A binder to this site on a Rhodococcus flavoprotein must deal with several kinds of chemistry at once. Greasy side chains project from helices, charged groups lie among them, and stretches rich in glycine and proline offer little besides backbone and small, flat surfaces. The problem is to cover the nonpolar parts without leaving polar groups short of partners.

Target sequence: MNSDGTGRSRLLYVVTGGFQAALALDRVAAAQHGGRFEVQVILTKSAQRFLTRVALGALAQRAPLIDAFDEYDHALHVELADWADGVIVHPATMDFVARLAHGFGNSPAMLAVQCTRAPVVVCPSLPPGGALNEGYRDNVRRLSLRDNVSVVAPVSGISASSGSEGIGVCVPFEQALSALADLKSDMLE

Starting binder, a helical miniprotein of 65 residues: GFEELIDEARRAVREAKSAEELEEVALRYSPRLFAHDLSDPENLAMLESFANEFDAKYEEYLRQQ

Predicted structure:
Amino acid sequence: MNSDGTGRSRLLYVVTGGFQAALALDRVAAAQHGGRFEVQVILTKSAQRFLTRVALGALAQRAPLIDAFDEYDHALHVELADWADGVIVHPATMDFVARLAHGFGNSPAMLAVQCTRAPVVVCPSLPPGGALNEGYRDNVRRLSLRDNVSVVAPVSGISASSGSEGIGVCVPFEQALSALADLKSDMLE
Amino acid sequence: GFEELIDEARRAVREAKSAEELEEVALRYSPRLFAHDLSDPENLAMLESFANEFDAKYEEYLRQQ
């Protein structure tokens, strides 16, 4: 088992969005529970309006990071790409999916995900109409060409504006962890 | 219950006209939303759908600044 010498897998948990950051605390706790993972969280700057690094740090075994190059004086993306045994992007915005599909490296997290050889699970969370958007669908197809990347399709949610459908709700975090294990197994074959 | 609370919160998100107003919506609703049982998959799915809608609008307003 690749680990930090404690027998735990090293999980890079990329949190996108602002309000979604408030949900990350329970997810980190779940991932760390019972010694399952050593978790490194990386957050957008806007996410700190909804969950501070200090509050998350009271629970997290590794100090949470901010997804901005100017916060660090070293090549954070190299460190993260080498450190991770697995990566989960949950939720992944349409923007994150698009940048990943086209080789962008414009933040430490994005560049780490582009460069890592570890399995990467991407869990999109989409606004109304996003799942049917031609550009999004093309981006998912492009990502499927990478043998270390799995995009876990969002589930249908009820859009309050339409009252029926249109929202792509990202899968539960435990399903993302299961998908990561499956992807790792598939890559070893 | 939780569905009614989520519907109320979504209406507040739709009425918000700035990133600052959305932050006020989050402050008003977060304690109530997180007081419910989020291990229930239906409650969690509704909250995540709300968060997605919130963040789409929030990011749009932040771009305008």

Every structure and binding outcome here comes from computation, and nothing has been measured. Each variant is compared with its parent, the best design up to that point.

We begin with Phe34Leu in the binder's second helix, where the phenylalanine rests against target Ala22 and Leu23. The variant is predicted to behave as a compromised binder. Leucine only grazes Ala22, and new contacts from binder Ser30 and Asn52 do not compensate. The smaller side chain probably cannot span this nonpolar patch.

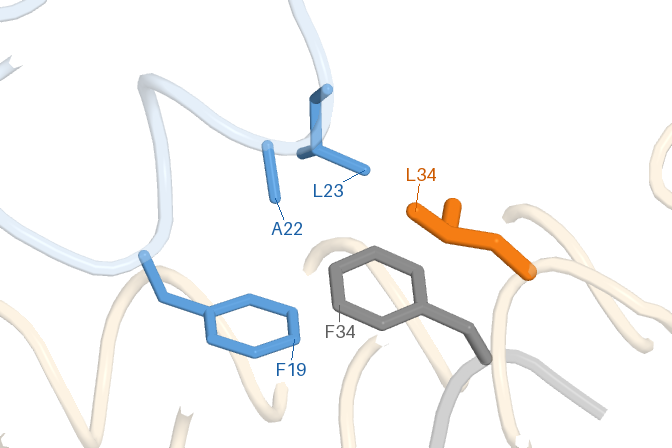
Binder Phe34Leu beside target Phe19, Ala22 and Leu23, with the old side chain gray, the new one orange and target residues blue. In every panel, a dashed line is a polar contact in that particular model; the description keeps to bonds found in a majority of the models.

Now Phe34Leu is paired with Phe50Tyr, which alters a third-helix ring lying against target Phe19. Predicted engagement of the target wanes sharply, and the model cannot place the binder reliably. Since this is worse than Phe34Leu alone, the added hydroxyl may be unwelcome in nonpolar surroundings.

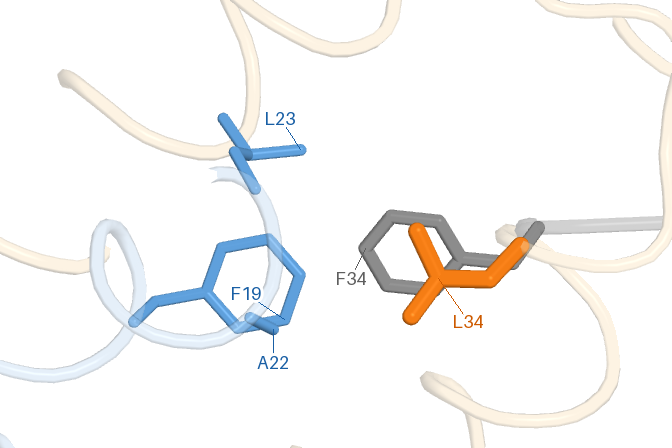
The Phe34Leu change of this pair, with target Phe19, Ala22 and Leu23.

Arg14Met changes a first-helix residue with no steady target contact. With it comes Asp55Asn, at a third-helix residue that lies along target Gly17 to Phe19 and hydrogen-bonds to the backbone of Gly18, Phe19 and Gln20. The modelled interaction is greatly weakened, with no dependable pose. A carboxylate suits the exposed NH groups at the start of a helix better than a neutral amide does, which makes Asn55 the likelier cause, though neither change is tested alone.

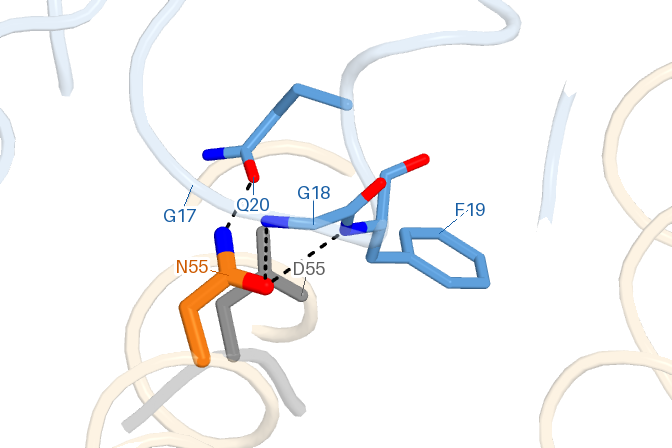
Binder Asp55Asn with target Gly17, Gly18, Phe19 and Gln20.

Glu59Tyr replaces a third-helix side chain that hydrogen-bonds to target Ser46. This variant is predicted to bind about as well as the parent. Tyrosine keeps that bond, touches target Gly17 and bonds to the Gly18 backbone. Extra contacts need not bring a net gain, and the change is not kept.

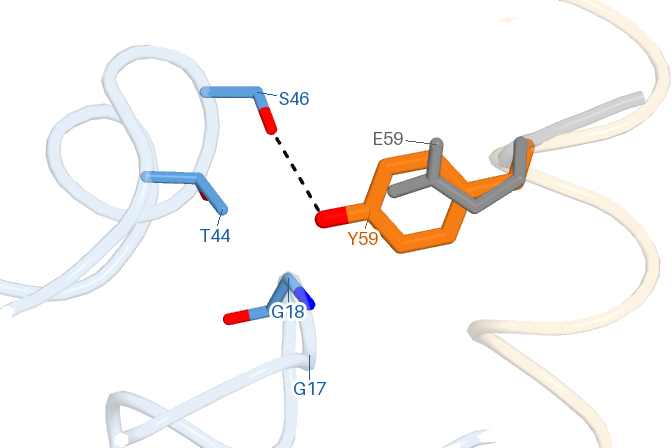
Binder Glu59Tyr with target Gly17, Gly18, Thr44 and Ser46.

Arg10Leu, at a first-helix position with no steady hold on the target, is combined with Phe34Leu, at the ring covering target Ala22 and Leu23. Computed engagement wanes, and the pose is uncertain. Losing the ring could be explanation enough, so we learn little about position 10.

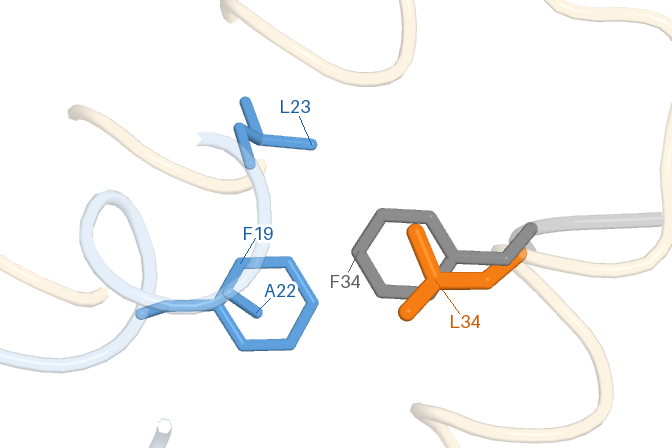
Binder Phe34Leu, from the variant also carrying Arg10Leu, with target Phe19, Ala22 and Leu23.

Leu47Ile, Glu48Leu, Ala56Gly and Glu59Asp all fall in the third helix. In the parent, Leu47 meets target Leu23, Glu48 forms a salt bridge with target Arg27, Ala56 brushes target Pro127, and Glu59 bonds to target Ser46. The predicted interaction is much weakened, and no reliable complex emerges. Leucine cannot form the salt bridge and glycine tends to loosen helices, but the causes cannot be separated.

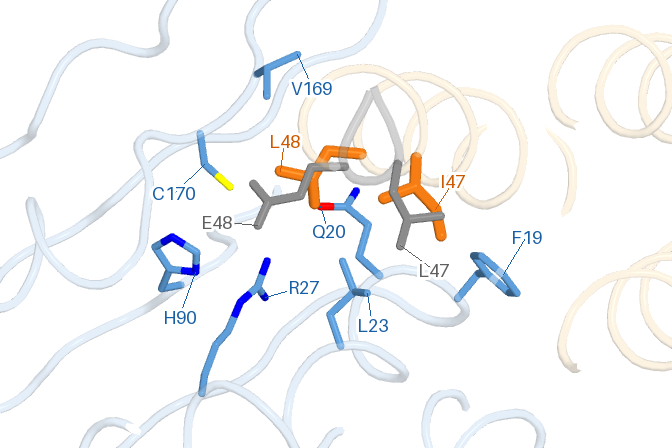
Binder Glu48Leu and Leu47Ile with target residues including Phe19, Gln20, Leu23 and Arg27.

Lys57His alters a third-helix residue that makes no lasting contact with the target. The variant is modelled as a poorer binder, of uncertain placement. The contacts do not explain this result.

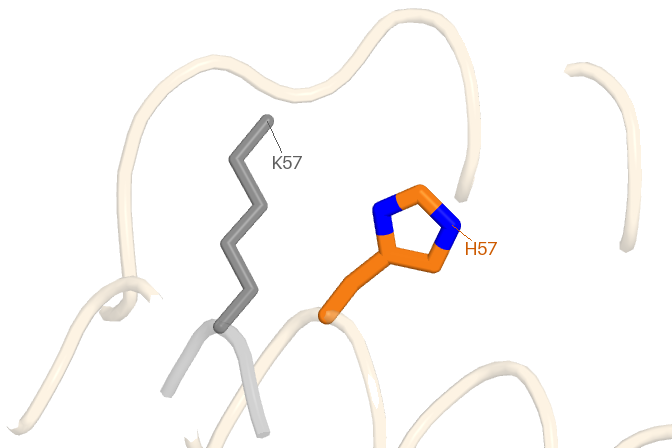
Binder Lys57His, with no target residue near enough to be drawn.

Next, Ala56Phe is combined with Glu59Tyr. The alanine scarcely reaches target Pro127, and the glutamate bonds to target Ser46. Predicted engagement intensifies, and this variant becomes the parent. The binder shifts, setting Phe56 against target Pro127, Pro128, Gly157 to Ser159 and Gly166 to Gly168. Tyr59 now bonds to the Gly17 backbone and contacts Gly17, Thr93 and Ser125 to Pro127. Hydrogen bonds from binder Asn52 to target Ser125 and from binder Asp55 to the Gly18 backbone are lost.

Because Glu59Tyr alone was neutral, adding Phe56 makes the difference, perhaps in cooperation with the tyrosine. Prolines and glycines offer surfaces against which a broad ring can lie closely, and alanine probably leaves them uncovered.

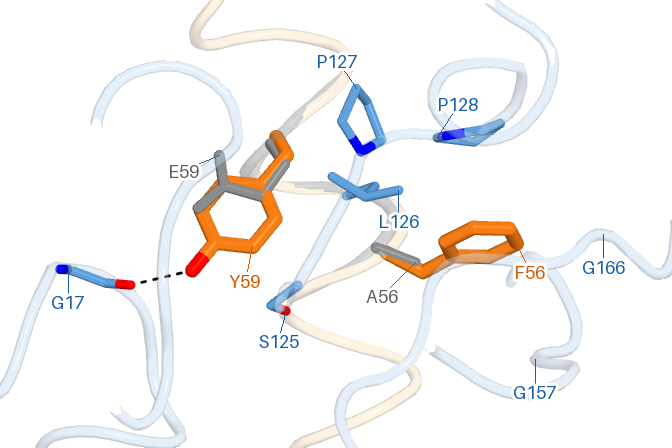
Binder Ala56Phe and Glu59Tyr, with the old binder laid onto the new pose, near target residues including Gly17, Leu126, Pro127, Pro128 and Gly166.

Leu38Met changes a binder loop residue that grazes target Asp26, while Phe54Lys replaces a third-helix ring touching target Phe19 and Phe50. The predicted interaction is severely weakened, leaving no trustworthy pose. A flexible, charged lysine is plausibly a poor neighbor for these aromatic rings, although the methionine may contribute.

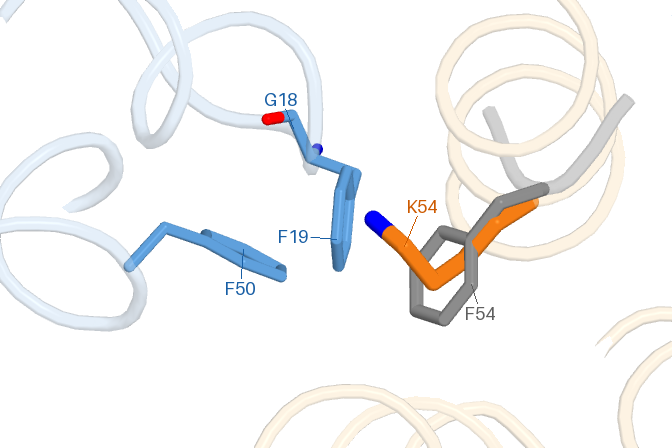
Binder Phe54Lys, laid onto the parent's pose, with target Gly18, Phe19 and Phe50.

Asn52Ser shortens a third-helix side chain that now hydrogen-bonds to target Gln20 and touches target Val169. The variant is expected to bind less well. Serine keeps the Val169 contact but loses the hydrogen bond, presumably for lack of reach.

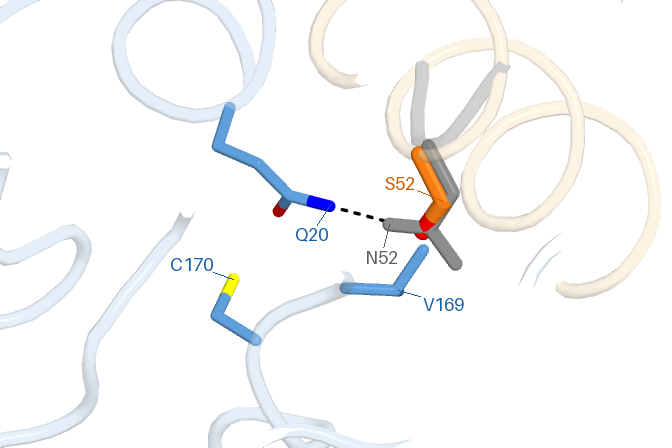
Binder Asn52Ser with target Gln20, Val169 and Cys170.

Consider Glu48Asn, Ala51Phe, Asp55Tyr and Phe56Ile together. In the parent, these positions pair with target Arg27, sit against target Phe19 and Gln20, bond to the backbone of those same residues, and cover the surface around target Pro128, respectively. Modelled engagement falls steeply, and the binder finds no settled position. Crowding by the new rings and loss of both carboxylates are plausible causes, but no single change can be blamed.

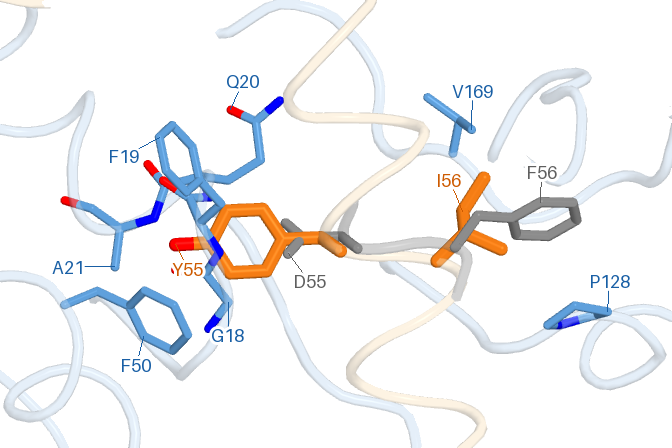
Binder Phe56Ile and Asp55Tyr, laid onto the parent's pose, with target residues including Gly18, Phe19, Gln20 and Pro128.

Another variant combines Glu48Gln, Asp55Ser, Tyr58Trp and Tyr59Gln. Binder Glu48 and Asp55 hold target Arg27 and the Phe19–Gln20 backbone, Tyr58 touches target Gly18 and Phe50, and Tyr59 spans target Gly17 and the Pro127 loop. The computed interaction is greatly weakened, without a credible pose. The replacements at 48 and 55 are polar but uncharged, which may matter, though the altered rings confound that reading.

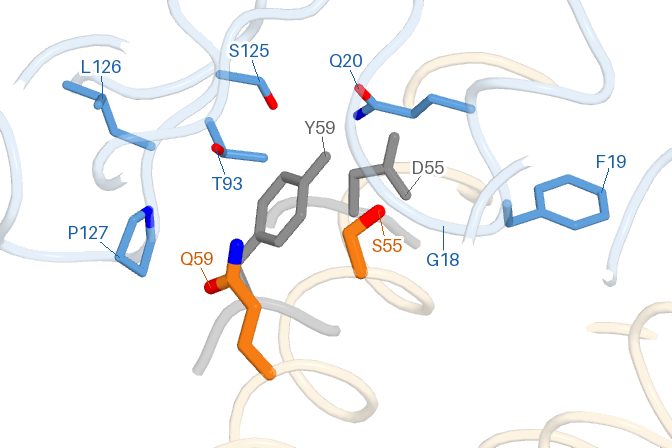
Binder Tyr59Gln and Asp55Ser with target residues including Gly18, Phe19, Gln20, Leu126 and Pro127.

Glu48Leu and Asn52Gln change the binder's partners for target Arg27 and Gln20. This variant is predicted to be a badly compromised binder, and its placement is unresolved. Leucine removes the charge, and the longer glutamine may misplace its amide, with the share of each unknown.

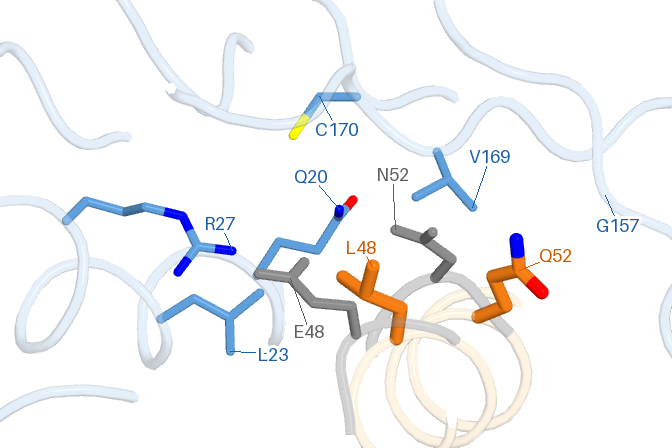
Binder Asn52Gln and Glu48Leu with target residues including Gln20, Leu23, Arg27 and Val169.

Ser30Gln lengthens a second-helix residue that only skims target Phe19. Predicted engagement intensifies, and the variant becomes the parent. Glutamine lies against Phe19 and hydrogen-bonds to the backbone of target Phe50, while binder Phe56 gains contact with target Leu126. The likely advantage is a side chain long enough to cover part of the ring and deliver an amide to the backbone beyond.

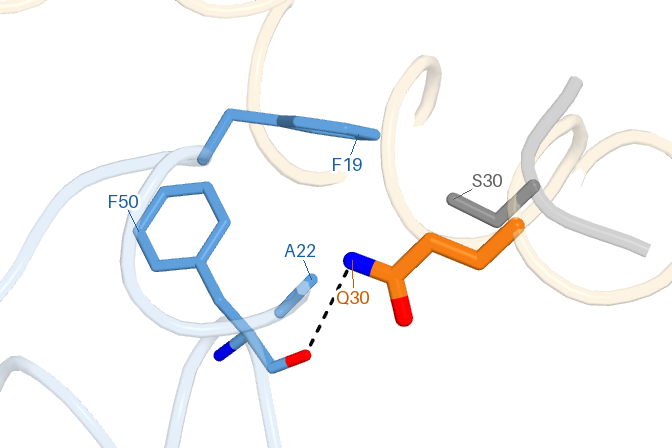
Binder Ser30Gln with target Phe19, Ala22 and Phe50.

Now take Leu27Ala in the second helix with Leu44Lys, Phe54His and Lys57His in the third. Binder Leu27 and Lys57 lightly touch target Arg49 and Ser161, respectively, Leu44 has no steady contact, and Phe54 meets target Phe19 and Phe50. The modelled interaction is strengthened, and all four changes pass into the new parent. Lys44 forms a salt bridge with target Asp26, His54 keeps the aromatic contacts, His57 reaches target Ala160, and Ala27 has no steady partner. Binder Leu47 also gains target Phe19, while Phe56 loses Leu126.

The salt bridge is an attractive explanation, but it is not isolated. Histidine at 54 retains a flat ring, as lysine did not. Lys57His was unfavorable alone in an earlier parent, so its effect either depends on context or is outweighed here.

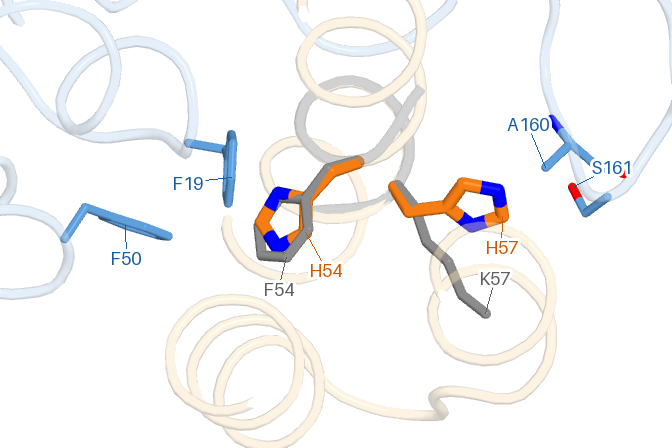
Binder Phe54His and Lys57His with target Phe19, Phe50, Ala160 and Ser161.

Arg14Glu and Glu53Ile replace binder residues that both now touch target Ala160. The variant is predicted to be roughly equivalent to the parent, which is retained. Glu14 makes no steady contact, Ile53 meets target Ile158, and binder Tyr59 stops resting against target Gly17. Gains and losses may simply cancel.

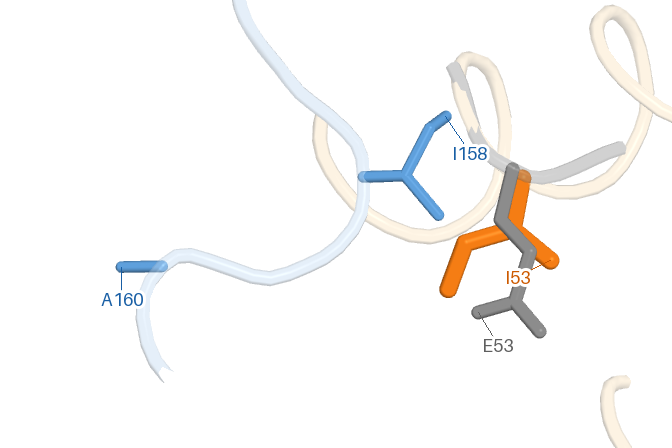
Binder Glu53Ile with target Ile158 and Ala160.

Tyr59Glu restores the starting residue, removing a ring that bonds to the target's Gly17 backbone and lies against Gly17 and Ser125 to Pro127. Predicted engagement wanes sharply. Glutamate hardly reaches Gly17, and binder Glu48 loses a hydrogen bond to target Gln20. The same exchange in the other direction was neutral at the start, so tyrosine's value probably depends on the pose adopted with Phe56.

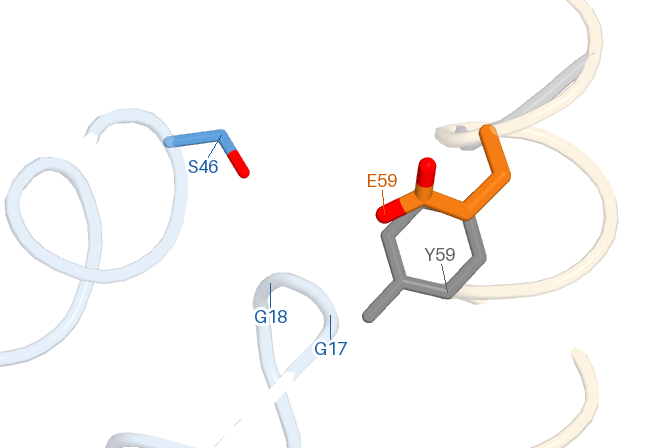
Binder Tyr59Glu, with the old binder laid onto the new pose, beside target Gly17, Gly18 and Ser46.

Met46Leu changes a third-helix residue with no steady target contact. The computed interaction is essentially preserved, and the parent stays. Leucine makes no steady contact either, while binder Phe34 gains target Leu25 and Phe56 loses target Pro127. A conservative exchange away from the interface apparently matters little.

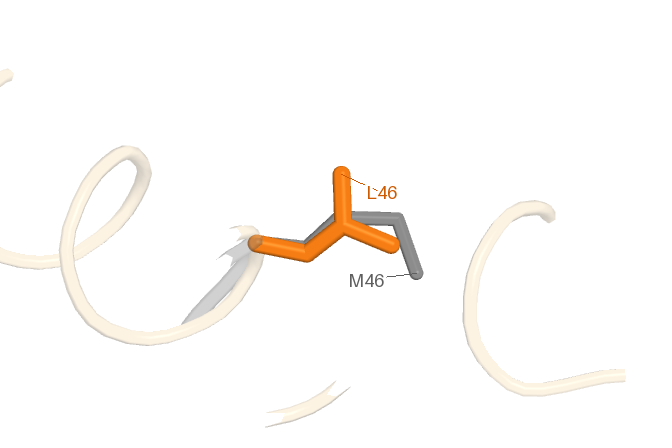
Binder Met46Leu, with no target residue close enough to be drawn.

The best design overall carries Leu27Ala, Ser30Gln, Leu44Lys, Phe54His, Ala56Phe, Lys57His and Glu59Tyr. It is predicted to bind far better than the starting design, with a confidently modelled interface.

Final sequence: GFEELIDEARRAVREAKSAEELEEVAARYQPRLFAHDLSDPENKAMLESFANEHDFHYYEYLRQQ

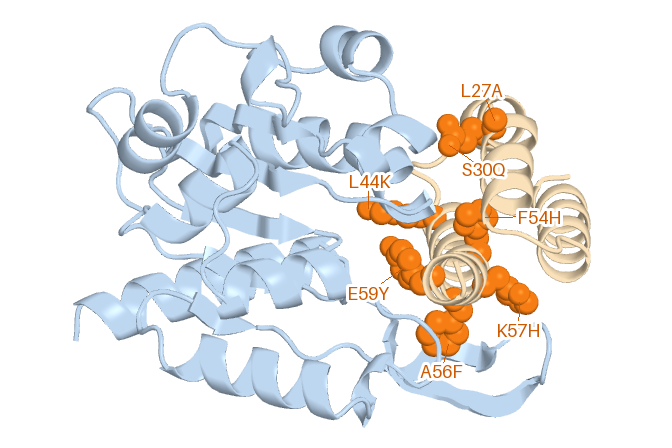
The whole final complex, with the target pale blue, the binder pale orange and side chains that differ from the start as orange spheres.

What, then, does this target want? The predictions favor close cover of its Phe19, Ala22, Leu23 and Phe50, supplied by binder Phe34, Leu47 and Phe50, small residues at 26 and 51, and rings at 54 and 58. They favor Phe56 against the target's proline and glycine surface, together with Tyr59 between target Gly17 and the Pro127 loop. They also favor amides of suitable length, Gln30 for the target's Phe50 backbone and Asn52 for its Gln20.

The favored design pairs binder Glu23, Lys44 and Glu48 with target Arg49, Asp26 and Arg27, respectively, and sets Asp55 against the target's Phe19–Gln20 backbone, though none of these is tested singly. The predictions argue against leucine at 34, serine at 52 and, once Phe56 is present, glutamate at 59. On the weaker evidence of combined changes, they also discourage tyrosine at 50, lysine at 54 and removal of the carboxylates at 48 and 55.